# Mutational analysis of a minibinder against a prevent-host-death protein

The target was the prevent-host-death protein from a Gemmatimonadota bacterium.

Target sequence: MAIRWASDRMNQLERAALERKRVVVERRGAEFVVVALAVRAGARGDVLVGRLPMTGEAMEFALAELDAVSILD

Starting binder sequence: SEALRRVFEILLRSFSPEQAGAKAAYKENMRRLLASDLSDDEIADEYERFLEELAERFGIEELRPEAIARTFRELLERLRREQQ

Binding was never measured, and all structures and outcomes reported here are computational predictions.

## 1. S14Y

Grafting S14Y onto the starting design greatly loosened its predicted grip on the target. Ser14, in the binder's first helix, had rested against target Pro53 and Met54, whereas the tyrosine variant could not be placed on the target with confidence. The site probably lacked room for an aromatic ring, and serine was retained.

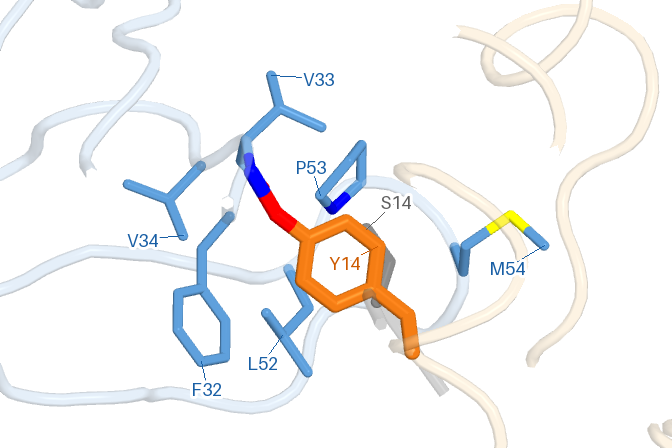
S14Y, with the old side chain in gray, the new one in orange and target residues, including Val33, Pro53 and Met54, in blue. Only one of the repeated predictions is pictured each time, with dashes for its possible hydrogen bonds; the text follows the consensus of the predictions, so the two can differ.

## 2. L75F

As far as predicted binding went, L75F was strongly detrimental. Leu75, in helix 4 of the binder, had made a hydrophobic contact with target Leu72. No reliable binding arrangement emerged with phenylalanine, which suggested that a larger, rigid ring fitted poorly despite being nonpolar. The mutation was discarded.

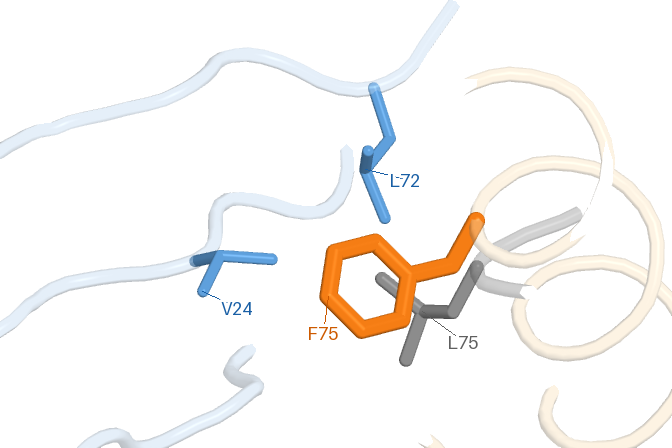
L75F beside target Val24 and Leu72.

## 3. I10L

Next to the working design, still the starting sequence, the I10L variant was predicted to bind worse. Binder Ile10, in helix 1, had lain along the target strand at Glu31, Phe32 and Val33, and with leucine the binder's placement became uncertain. Because the two side chains are isomers, the position of the branch probably mattered more than size. Isoleucine was kept.

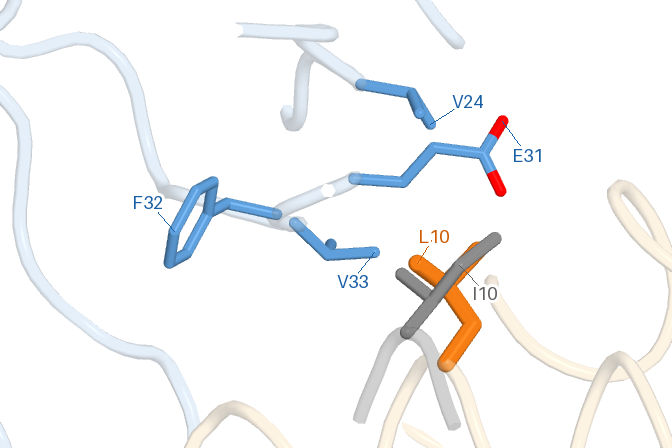
I10L with target Val24, Glu31, Phe32 and Val33.

## 4. T71E

Following T71E, the target was expected to be bound far worse than by the working design. Thr71, in binder helix 4, had both leaned on target Arg22 and hydrogen-bonded to it. Glutamate can pair with arginine, but this variant yielded no dependable complex. A longer, charged side chain may have been unable to reproduce threonine's close fit, and it was not adopted.

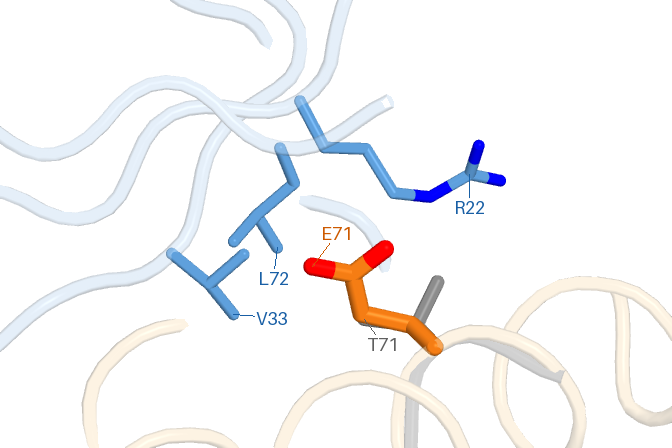
T71E, laid onto the earlier design's pose, with target Arg22, Val33 and Leu72.

## 5. E52R + E62Q + R70D

Adding E52R + E62Q + R70D to the working design improved its modelled grip. Binder position 52, in helix 3, made no consistent target contact before or after. Gln62, in a binder loop, lay against target Thr55 and Gly56 as the glutamate had. In helix 4, Asp70 grazed target Arg22, where Arg70 had made no lasting contact, and binder Arg78 gained a hydrogen bond to the backbone of target Ile71.

Replacing a positive charge with a negative one near target Arg22 may have helped, but the contributions could not be separated. All three mutations were carried forward.

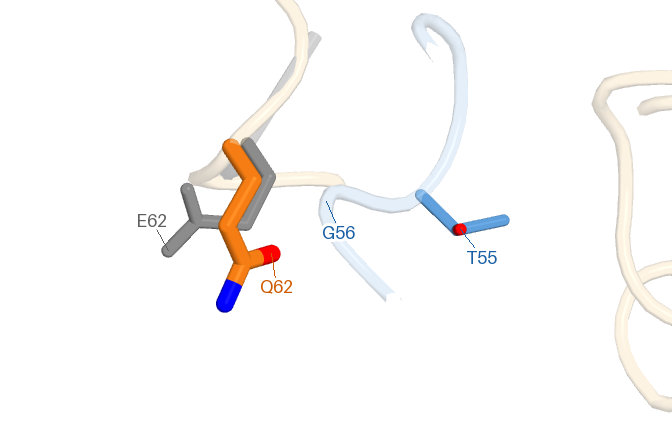
E62Q with target Thr55 and Gly56.

## 6. I68V

In terms of computed binding, I68V was beneficial. Val68, in binder helix 4, preserved isoleucine's contacts with target Pro53 and Met54, while nearby binder Thr71 gained a contact with target Val33. Removing a single carbon may have let the helix settle closer without giving up its hydrophobic hold on the target loop. The mutation entered the working design.

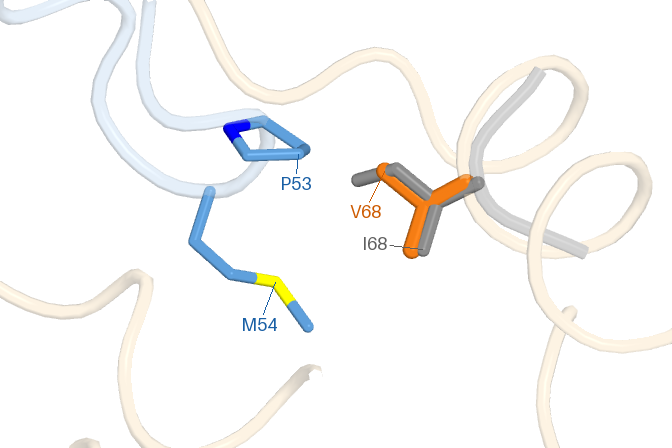
I68V against target Pro53 and Met54.

## 7. S14V

Compared with the working design, the S14V variant was predicted to bind far worse. Binder Ser14 had sat against target Pro53 and Met54, and its replacement again left no trustworthy model of the complex. Valine is much smaller than tyrosine, so the two results together suggested a very tight space, a need for serine's particular hydroxyl placement, or both. Serine stayed.

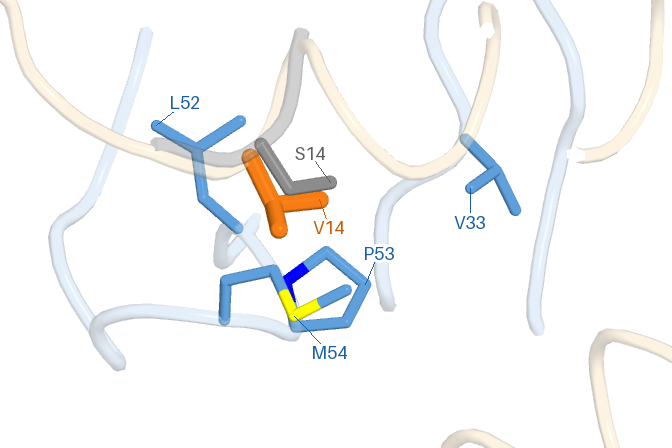
S14V, superimposed on the earlier design's pose, with target Val33, Leu52, Pro53 and Met54.

## 8. Q19Y

After Q19Y, the target was expected to be bound better than by the working design. Gln19, in the loop following binder helix 1, had no stable partner on the target, whereas Tyr19 rested against target Thr55. Binder Phe15 also gained contact with that threonine, and binder Ser14 and Ser16 formed backbone hydrogen bonds to it, although binder Thr71 lost contact with target Val33. The ring plausibly helped seat this whole stretch around the target loop. Tyr19 was carried forward.

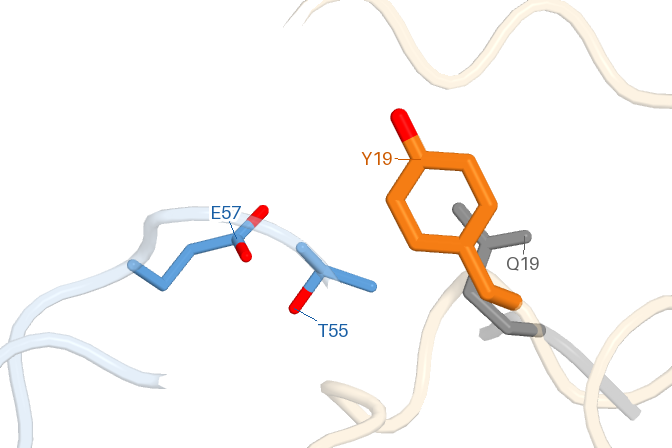
Q19Y near target Thr55 and Glu57.

## 9. E74D

Introducing E74D into the working design tightened its predicted grip. Glu74, in binder helix 4, had formed a salt bridge with target Arg22 and a hydrogen bond to the backbone of target Asp73. Asp74 gave up that hydrogen bond but kept the salt bridge and fitted against target Arg22 and Leu72. Binder Thr71 also regained target Val33. The shorter acid appeared to allow closer packing with the same charge pairing, and it was adopted.

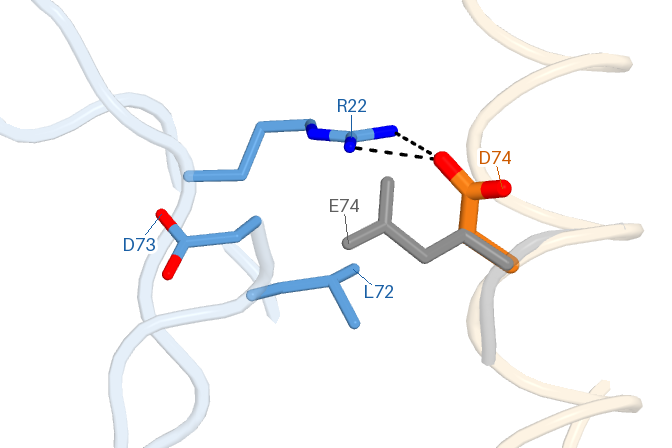
E74D with target Arg22, Leu72 and Asp73.

## 10. L75M

For modelled binding, L75M was detrimental. Binder Leu75 by now touched target Val33 as well as Leu72, and methionine kept both while extending to target Val24. Elsewhere, however, binder Phe15, Thr71 and Asp74 lost their respective contacts with target Thr55, Val33 and Leu72. The extra reach may have come at the cost of the binder's overall seating, and leucine was retained.

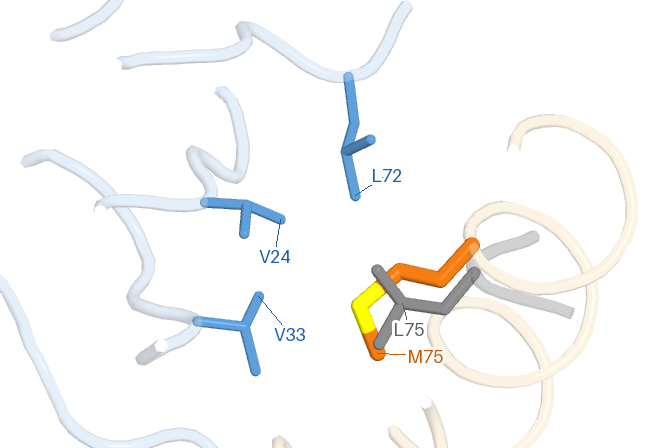
L75M among target Val24, Val33 and Leu72.

## 11. V68A

Relative to the working design, the V68A variant was computed to bind worse. Binder Ala68 still touched target Met54 but no longer reached Pro53. Binder Leu11 lost target Val33, and binder Ser14 lost both its contact with target Pro53 and its backbone hydrogen bond to Thr55.

New contacts from binder Ser14 to target Leu52 and from binder Gln62 to target Thr55 did not compensate, nor did a hydrogen bond between the backbones of binder Arg64 and target Met54. Alanine was probably too small to support the target loop, so valine remained.

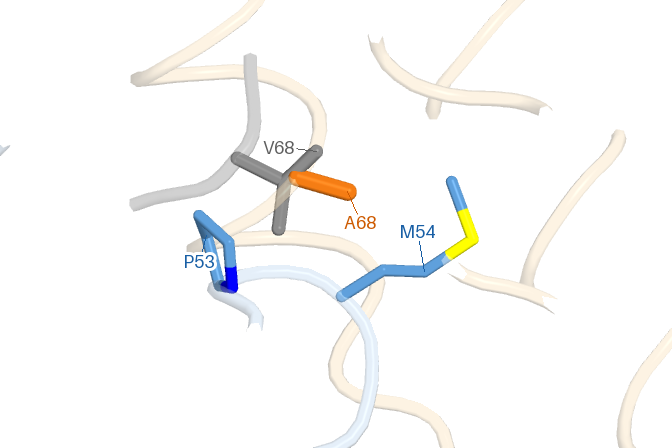
V68A beside target Pro53 and Met54.

## 12. V68A + D70E + Q83E

Following V68A + D70E + Q83E, all in binder helix 4, the target was predicted to be held less well than by the working design. Binder Glu70 only brushed target Arg22, as aspartate had, and position 83 made no consistent contact with either side chain. Ala68 again lost target Pro53, and the losses at binder Leu11 and Ser14 recurred, while binder Gln62 and Arg64 gained contacts with target Thr55 and Met54, respectively. The resemblance to V68A alone suggested that alanine was responsible and that the other mutations did not rescue it. None was kept.

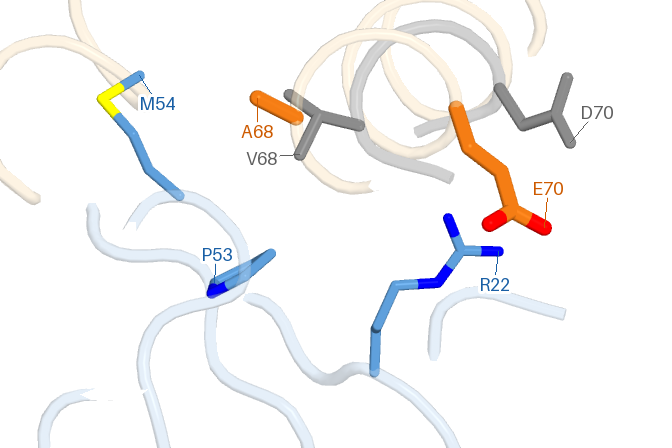
V68A + D70E with target Arg22, Pro53 and Met54.

## 13. Q62Y

Grafting Q62Y onto the working design left its predicted grip about the same. Binder Gln62 at this stage touched only target Gly56, whereas tyrosine spread across target Arg51, Pro53, Thr55 and Gly56. The contacts did not explain why this wider footprint brought no clear gain. Glutamine stayed in the loop.

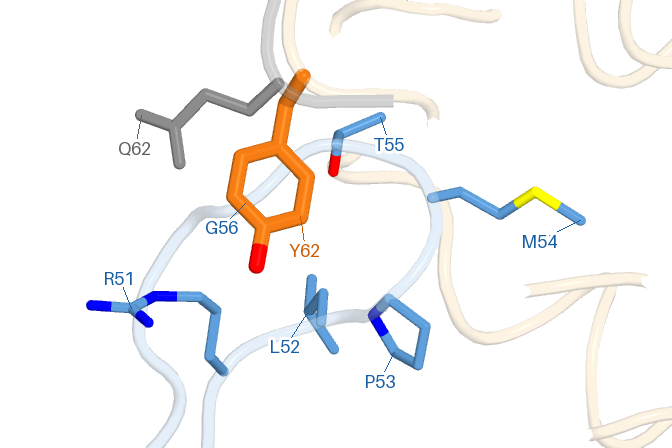
Q62Y alongside the target segment from Arg51 to Gly56.

## 14. L75F

As far as expected binding went, L75F was detrimental in the updated working design, though the drop was smaller than in the starting sequence. Binder Phe75 kept target Leu72 but traded Val33 for Val24. Binder Ile10 and Ser14 gained target Val24 and Leu52, respectively, while binder Ser16 lost its packing against target Glu57. As with methionine, reaching Val24 coincided with losses elsewhere, implying that leucine's shape suited this patch better. The mutation was rejected.

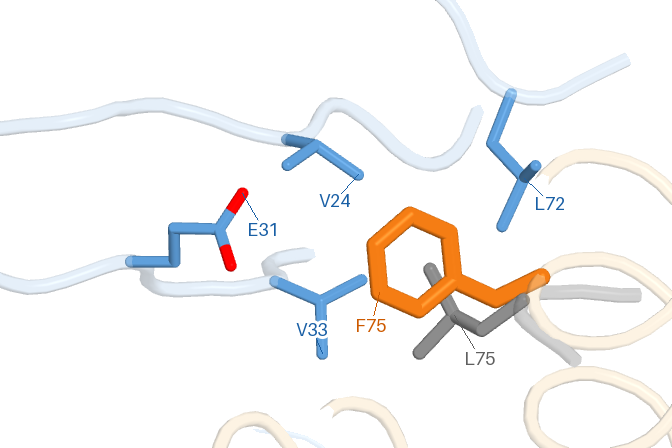
L75F with target Val24, Glu31, Val33 and Leu72.

## 15. D74F

Next to the working design, the D74F variant was modelled as binding far worse. Binder Phe74 lay against target Leu72 and Asp73 but lost the packing and salt bridge with Arg22, and binder Thr71 parted from target Val33. A new salt bridge from binder Asp70 to target Arg22 did not make up the difference. This suggested that the arginine was best paired from position 74, where aspartate was kept.

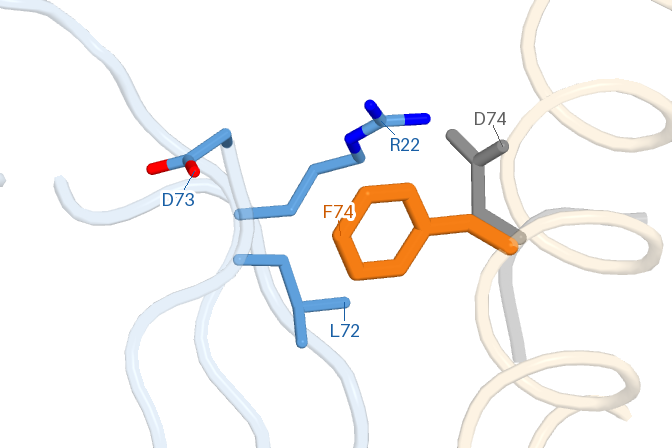
D74F beside target Arg22, Leu72 and Asp73.

## 16. Y19I

After Y19I, the target was expected to be bound worse than by the working design. Binder Ile19 made no persistent target contact. Target Thr55 lost the tyrosine, its contact with binder Phe15 and the backbone hydrogen bond from binder Ser14, gaining only binder Gln62. Binder Ser16 also stopped packing against target Glu57. Hydrophobicity alone seemed insufficient without tyrosine's reach and flat ring, and Tyr19 was retained.

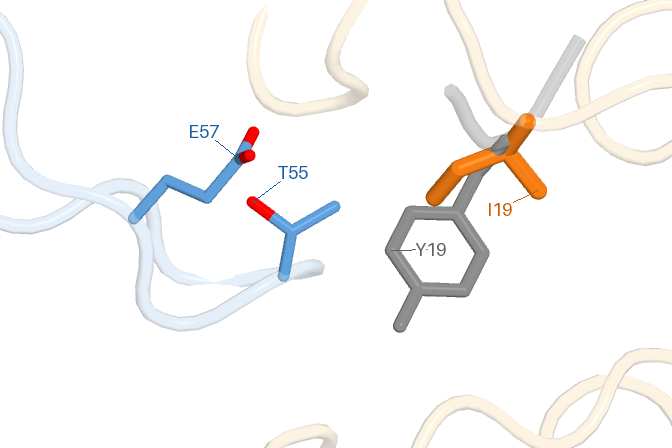
Y19I near target Thr55 and Glu57.

## Final design and interface preferences

The best design overall was variant 9, which carried Q19Y + E52R + E62Q + I68V + R70D + E74D. It was predicted to bind far better than the starting design, and its interface was modelled with confidence.

Final binder sequence: SEALRRVFEILLRSFSPEYAGAKAAYKENMRRLLASDLSDDEIADEYERFLRELAERFGIEQLRPEAVADTFRDLLERLRREQQ

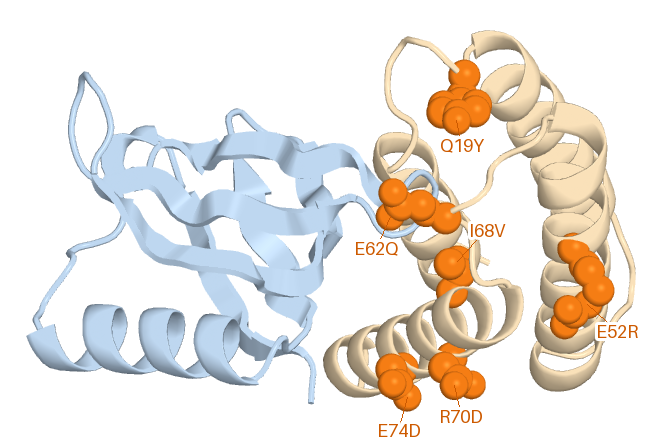
The whole final complex, with the target in pale blue, the binder in pale orange and side chains that differ from the start as orange spheres.

The predictions favored a binder that closely enclosed the target's Pro53, Met54 and Thr55 loop. Binder Phe15, Tyr26, Leu51, Leu63 and Val68 gave the methionine nonpolar surroundings. Among the residues tried, the best fit to this loop came from a small serine at binder position 14, a mid-sized valine at 68 and an aromatic tyrosine at 19. Position 62 accepted glutamine and tyrosine about equally.

On the target's strands, the models preferred a β-branched isoleucine at binder position 10, lying along target Glu31 to Val33, and leucine at 75, against target Val33 and Leu72. Target Arg22 was best served by a short hydrogen-bonding threonine at binder position 71 and a short acid at 74. Binder Arg6 and Arg13 added polar contacts with target Glu31, as binder Arg78 did with target Ser70 and Ile71, although these arginines were never varied.

The predictions argued against enlarging binder Ser14, shrinking Val68 to alanine, placing glutamate at 71 or replacing the acid at 74 with a ring. They also disfavored seemingly mild hydrophobic exchanges at positions 10, 19 and 75, where side-chain shape appeared to matter more than nonpolar character alone.